# Shaping a minibinder against M949_RS01915

## The starting interface

The starting design is an 89-residue helical minibinder that lays helix 1 across strands and loops of its target, with helix 4 alongside. The target is an M949_RS01915 family surface polysaccharide biosynthesis protein from Enterobacteriaceae, possibly one domain of it. All structures and binding outcomes here are computer predictions, with no measurements behind them.

Target sequence: MDQLKSVTVVKCKLIIAFTFILSQSIFASSEAFQKVWNDSSVKHILIIDKKLNVKKGDVSLLVKQITGNSNDWTLKDFVRNCDEDIKLDIITDSIEVDKILSDGVGTVLFANKIGCVGGIDPVTVKYFAFKNGVKYSLRGEEHIIVGSDSFGGEKAPGPDFNLKNDKTLLKYMMGKWDSIATTKVN

Starting binder: MSEKEREDLKKKYQSIFLVAHYAKNGFADNLKALRKTVEKMDISEDTRKILLDFIDKSYELVKDKKKEKERKEFVKYMEGILRELKKLL

Here is the predicted structure of the unmutated complex.
Amino acid sequence: MDQLKSVTVVKCKLIIAFTFILSQSIFASSEAFQKVWNDSSVKHILIIDKKLNVKKGDVSLLVKQITGNSNDWTLKDFVRNCDEDIKLDIITDSIEVDKILSDGVGTVLFANKIGCVGGIDPVTVKYFAFKNGVKYSLRGEEHIIVGSDSFGGEKAPGPDFNLKNDKTLLKYMMGKWDSIATTKVN
Amino acid sequence: MSEKEREDLKKKYQSIFLVAHYAKNGFADNLKALRKTVEKMDISEDTRKILLDFIDKSYELVKDKKKEKERKEFVKYMEGILRELKKLL
């Protein structure tokens, strides 16, 4: 009879401790997102995985594409040892897949925000395209709108080498930039 | 939280965001203009008092170059308030 009571008390303590540890791990752990898309008869899986450790000031972002069992490409980004406001987020509305451009080539587009700055400061916006296994990027500063005032992003974003050499893609990504890089503060 | 309380919180957040931005960049005229807006804003009197206190302190710190360290510290303080307020929005 007394052994059953002792076992019950130990289970309750373990459940409470286990719940507390799991709750803390959930708040400090990763979130993941998947998007399936098809290029003709070929199925692709876009995977976005973010890992955050608020106590260490660390965040990492992994974006990859899988076709069958093959890893087509991987993008990694991170912030480490941030003692201010940490930011590394995918801009969800920036995600586009499939034959976006008139060239008929399967393309993946997405942007992230990245920085370790005060909570009121513009961060870096990185806008990526992957086409035929090649990475293209456009980089610039966030534009912040607060009521009737605005600031940040006064300079045009800068294309990388690959993007400079693809005028159609460059024109498309430049045309999307203001929508992607603007944050309205409510 | 009521709809009116939520609107008050949003206006408080947006206004403190602007105060911190103006204080950080030394925009004394923008602080002065924001003060006039806050005086007439449809917000609670508790929120108005907080906003006017932040504006007046920021204006004083911006106008005195000898207080640059205090100004930077006050901006960081307001950024901390913004982090806490965002959790409620």

The binder's Phe17 rests on a hydrophobic patch formed by the target's Ile120, Ile144, Val146, Phe151 and Val185. Around it, binder residues Lys24 and Arg83 form salt bridges with the target's Asp121 and Asp85, respectively. Throughout, Glu84, Asp85 and residues numbered above 100 belong to the target, and all others named belong to the binder.

Each step applies one or more swaps to the template, the best design so far, and is ranked against it.

## Helix 1 and its surroundings

Q: Step 1 makes K10R and S44T. Lys10 grazes the target's Asn186, while Ser44, in a loop, has no lasting target contact. How does the design rank?

A: It ranks better and becomes the template. Neither new residue holds a contact with the target, so the contacts do not explain the gain.

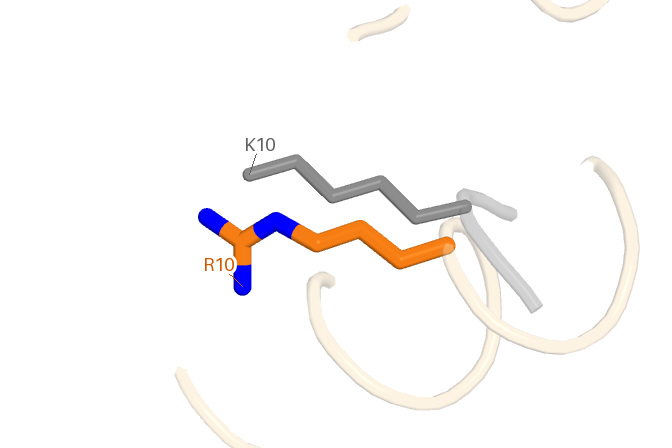
K10R is shown with the old side chain gray and the new one orange; target residues, blue in close-ups, are too distant to appear here. Each close-up shows one of several predicted models, with close polar atoms joined by dashes; only those that persist from model to model count as bonds in the text.

Q: Step 2 makes N25H on helix 1, where Asn25 has no regular partner on the target. What follows?

A: The design ranks better, and the swap is kept. His25 hydrogen bonds to Asp121, His21 gains hydrogen bonds to Asp121 and the Ile120 backbone, and Glu79 no longer sits close to the like charges of Asp85 and Asp121. Better polar pairing with this target loop probably accounts for the gain.

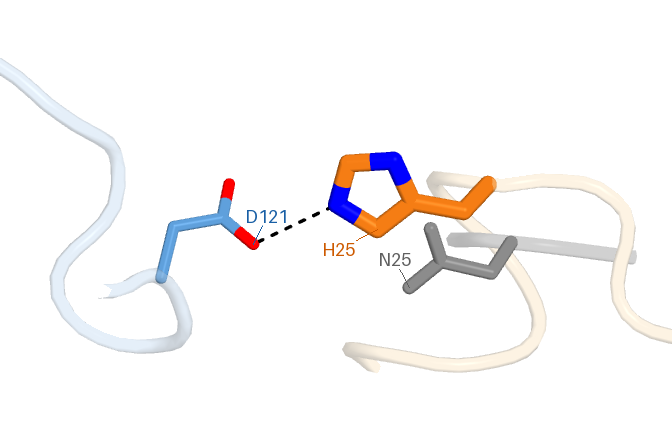
N25H is shown beside the target's Asp121.

## The hydrophobic patch and its rim

Q: Step 3 combines F17E, L18I and A20L. Phe17 covers the patch, Leu18 lies against Val146 and Asp149, and Ala20 meets Ile120. What happens?

A: The variant ranks far worse and is dropped. It cannot be placed reliably on the target. Putting a charge on the hydrophobic patch is a plausible cause, though the swaps are not tested separately.

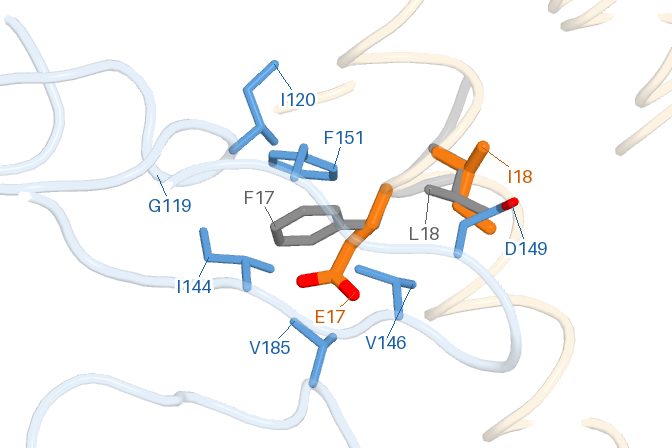
F17E and L18I are laid onto the template's pose near the target's Ile120, Val146, Asp149 and Phe151.

Q: Step 4 makes Y13M, L82Y and L89T. Tyr13 rests on Val185, Leu82 on helix 4 brushes Ile120, and the terminal Leu89 skims Asn186. How does it fare?

A: It ranks far worse, so the template stays. Met13 only grazes Asn186, Tyr82 just reaches Val185, and Thr89 has no lasting contact. His21 also loses its hydrogen bonds, suggesting that the disturbance spreads along helix 1.

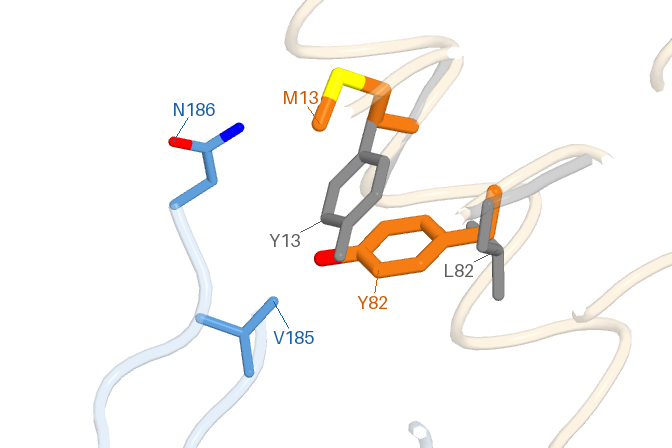
Y13M and L82Y appear near the target's Val185 and Asn186, with the old binder laid onto the new pose.

Q: Step 5 makes H21R alone. His21 touches Phe151 and hydrogen bonds to Asp121 and the Ile120 backbone. What does arginine do here?

A: The design ranks far worse and is discarded, with no dependable pose. Although its charge complements Asp121, arginine is probably the wrong length and shape to replace the compact ring.

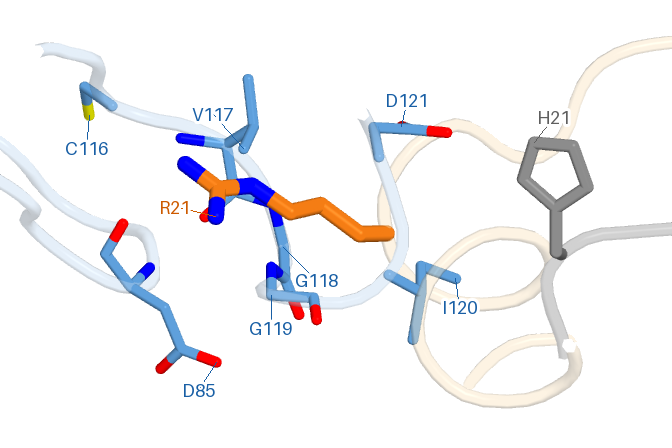
H21R is laid onto the template's pose beside the target's Asp85 and Cys116 through Asp121.

Q: Step 6 pairs F17S with H21F, changing the ring on the patch and the histidine bonded to Ile120 and Asp121. Where does it rank?

A: Far worse, and neither swap is kept. Ser17 touches only Ile120, Phe21 lies against Asp121 and Phe151 without hydrogen bonding, and the binder shifts. Lost hydrophobic coverage and lost polar bonds may both contribute.

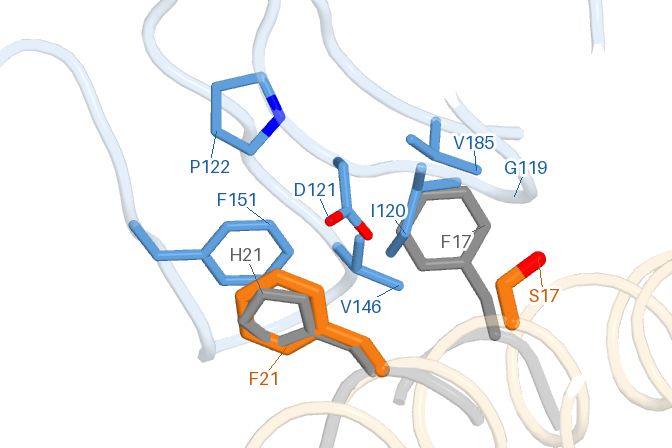
F17S and H21F are shown among the target's Ile120, Asp121, Val146, Phe151 and Val185.

## Helix 4 and the periphery

Q: Step 7 makes F27K, T37A and E79Q. Phe27, in a loop, and Thr37, on helix 2, lack stable target contacts, while Glu79 leans on Gly118 and Ile120. What is the result?

A: This design ranks better, and all three swaps carry forward. Gln79 keeps the packing and adds a hydrogen bond to the Gly118 backbone, while Lys27 and Ala37 stay off the interface. A neutral amide plausibly suits this acidic neighborhood, but its share of the gain is not isolated.

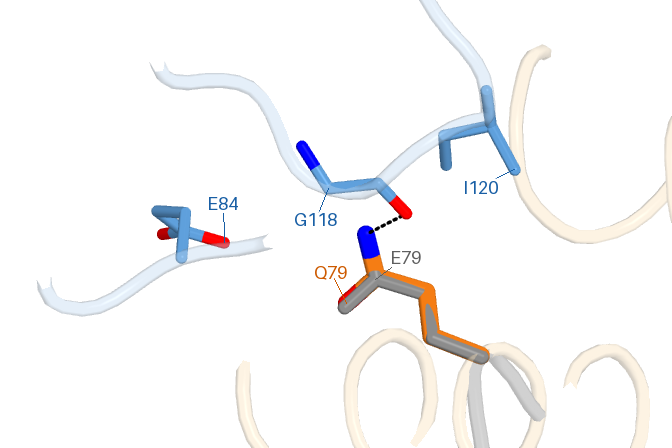
E79Q is shown with the target's Glu84, Gly118 and Ile120.

Q: Step 8 makes Y22S and L82V. Tyr22 hydrogen bonds to Asp149, and Leu82 lightly touches Ile120. How does the pair compare?

A: It ranks worse and is set aside. Val82 now nestles against Ile120, but Ser22 no longer reaches Asp149. The lost bond may outweigh the added packing.

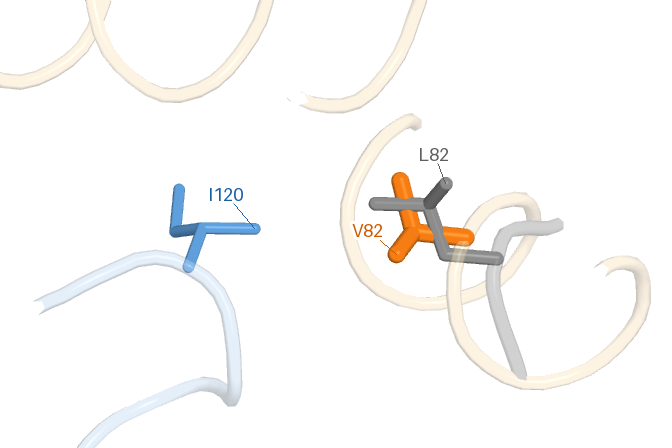
L82V is shown next to the target's Ile120.

Q: Step 9 combines F54L, K72E and Q79E. Phe54 on helix 3 and Lys72 on helix 4 lie off the interface, while Gln79 bonds to the Gly118 backbone. What follows?

A: The variant ranks far worse, leaving the template in place. Glu79 still meets Gly118 and Ile120, but its carboxylate cannot donate the hydrogen bond. Leu54 and Glu72 gain no contacts, though they might affect the binder's fold or overall charge.

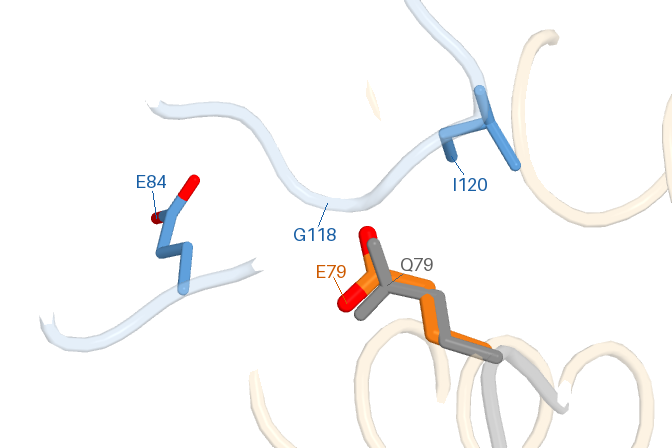
Q79E is shown with the target's Glu84, Gly118 and Ile120.

## The binding face of helix 1

Q: Step 10 makes R10K, F17M and H21Y. In this template Arg10 rests on Asn186, Phe17 spans the patch, and His21 bonds to Ile120 and Asp121. How does it rank?

A: It ranks worse and is not kept. Lys10 still meets Asn186, but Met17 retains only Val185, and Tyr21 only Phe151. The thinner contacts at 17 and 21 are the likely cost.

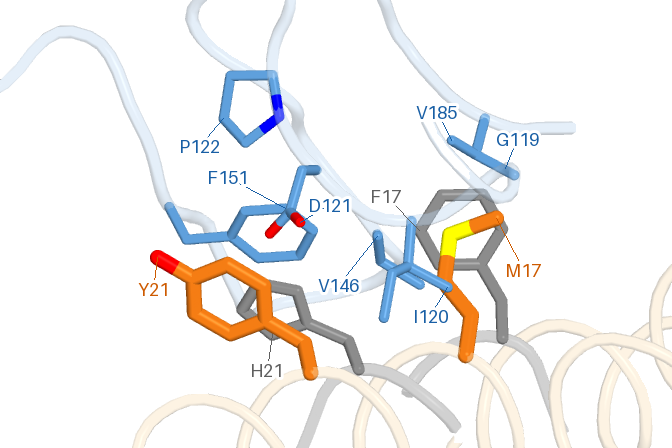
F17M and H21Y are shown among the target's Ile120, Asp121, Phe151 and Val185.

Q: Step 11 makes F17Y, K24R and H25D. Phe17 sits on the patch, while Lys24 and His25 both engage Asp121. What happens?

A: The design ranks far worse, and the template stands. Tyr17 keeps the patch contacts and bonds to the Ile120 backbone, and Arg24 keeps the salt bridge. However, Asp25 loses touch with the target and His21 loses its hydrogen bonds. Asp121 may repel Asp25, and the tyrosine hydroxyl may compete with His21.

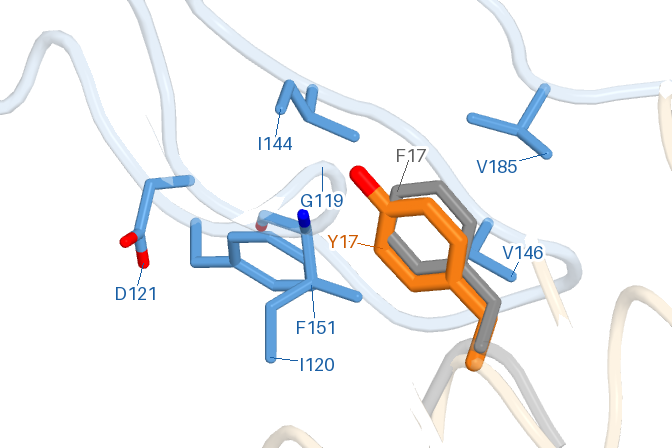
F17Y is shown with the target's Ile120, Asp121, Ile144, Val146, Phe151 and Val185.

Q: Step 12 makes only A20Y, where the methyl group of Ala20 meets Ile120. What is the effect?

A: Tyrosine ranks far worse, so alanine stays. Tyr20 touches Ile120 and hydrogen bonds to Asp121, but His21 loses its bonds to both and Lys24 comes off Ile120. The large ring seems to crowd out its neighbors, costing more than its new bond provides.

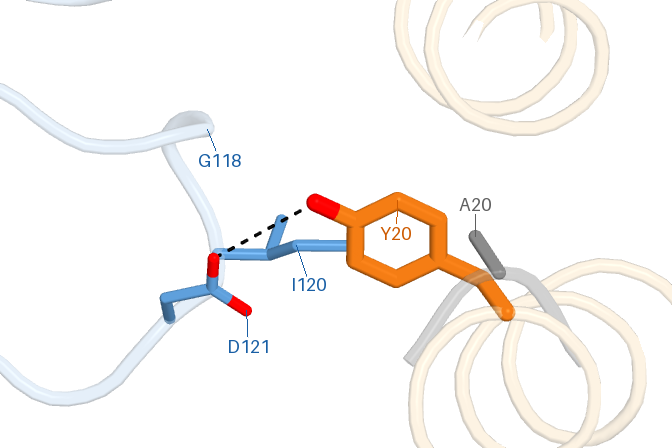
A20Y is shown beside the target's Gly118, Ile120 and Asp121.

Q: Step 13 makes R10V, H25N and L89S. Arg10 lies against Asn186, Leu89 grazes it, and His25 bonds to Asp121. Where does this land?

A: It ranks about the same, and the template is unchanged. Val10 hardly reaches Asn186 and Ser89 has no stable contact, while Asn25 now hydrogen bonds to Asp121, unlike in the starting design. That bond may matter more than which residue supplies it.

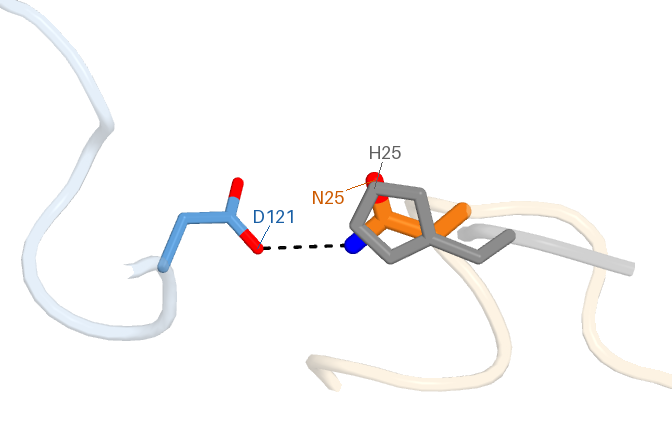
H25N is shown beside the target's Asp121.

Q: Step 14 pairs L18H with Y22R. Leu18 rests on the target's strand residues Val146 and Asp149, and Tyr22 bonds to Asp149. How does it fare?

A: The pair ranks far worse and is dropped. No trustworthy pose emerges, so contacts offer no explanation, although polar histidine may be a poor partner for Val146.

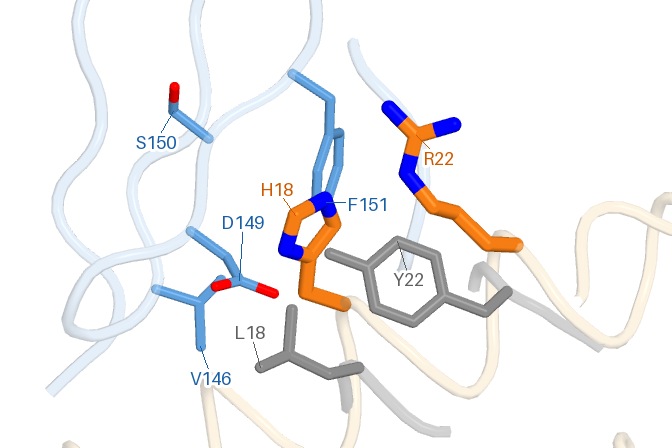
L18H and Y22R are laid onto the template's pose near the target's Val146, Asp149, Ser150 and Phe151.

Q: Step 15 makes Y13N, F17I and H25S. Tyr13 meets Val185, Phe17 covers the patch, and His25 bonds to Asp121. What is the outcome?

A: The variant ranks far worse, and nothing carries forward. Asn13 only skims the target, Ile17 misses Ile144 and Val146, Ser25 has no lasting contact, and His21 loses its hydrogen bonds. The smaller side chains probably leave the interface underfilled.

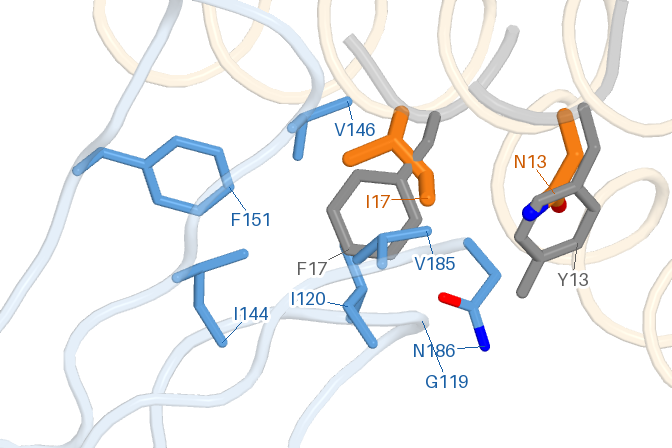
F17I and Y13N are shown with the target's Ile120, Ile144, Val146, Val185 and Asn186.

Q: Step 16 combines F17Y and A20V, at two positions that both touch Ile120. How does it compare?

A: It ranks far worse than the template, which stays. Val20 still meets Ile120, and as in step 11, Tyr17 bonds to the Ile120 backbone while His21 loses its bonds. The repeat supports competition from the hydroxyl, though valine's bulk may also count.

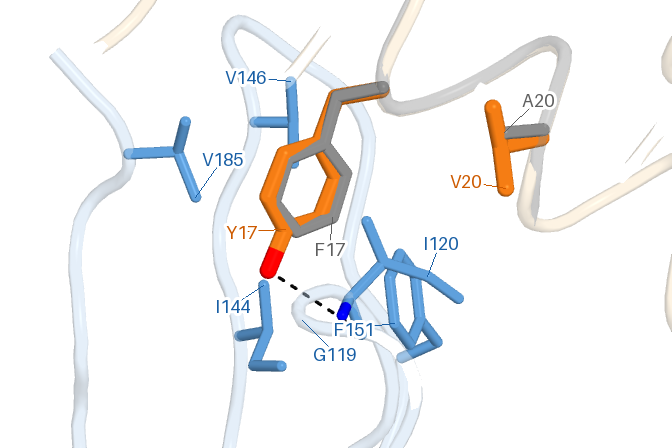
F17Y and A20V are shown among the target's Ile120, Ile144, Val146, Phe151 and Val185.

Q: Step 17 makes L18W and A20F. Leu18 touches Val146 and Asp149, and Ala20 touches Ile120. What results?

A: The design ranks far worse and is discarded. Its placement on the target is uncertain, perhaps because the large rings keep helix 1 from settling.

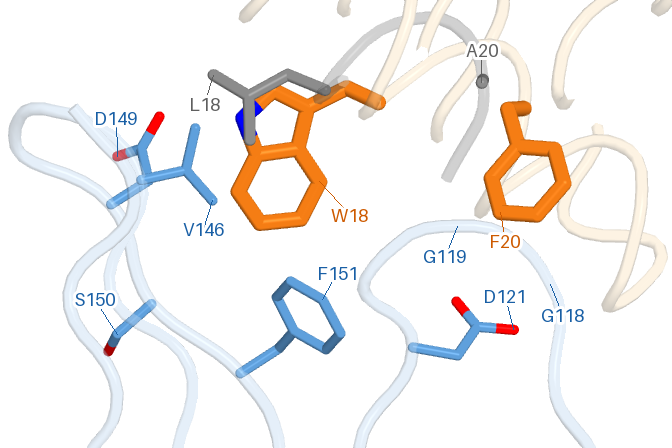
L18W and A20F are laid onto the template's pose near the target's Gly118, Asp121, Val146 and Asp149.

## The whole interface

The best design is the template from step 7, carrying K10R, N25H, F27K, T37A, S44T and E79Q. It ranks far better than the start, and its interface is predicted with confidence.

Final binder: MSEKEREDLRKKYQSIFLVAHYAKHGKADNLKALRKAVEKMDITEDTRKILLDFIDKSYELVKDKKKEKERKEFVKYMQGILRELKKLL

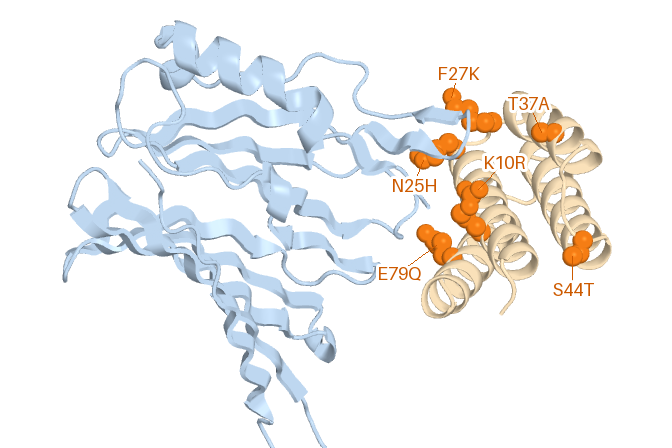
The final complex shows the target in pale blue and the binder in pale orange, with side chains that differ from the start as orange spheres.

The predictions favor a binder with phenylalanine at 17 covering the target's hydrophobic patch, flanked by Tyr13, Leu18 and a small alanine at 20. Along the target loop from Gly118 to Asp121, they favor histidine at 21, a positive charge at 24, a hydrogen-bonding histidine or asparagine at 25, and probably neutral glutamine at 79. Tyr22 and Arg83 pair with the target's Asp149 and Asp85, while positions 10 and 89 appear more tolerant.

The predictions most directly disfavor a bulky ring at 20 and arginine at 21. Combined swaps also argue against replacing Phe17, Leu18 or Tyr22, or placing an acid at 25. Above all, they favor preserving the hydrogen bonds of His21, since variants that lose them rank worse even when they gain new contacts.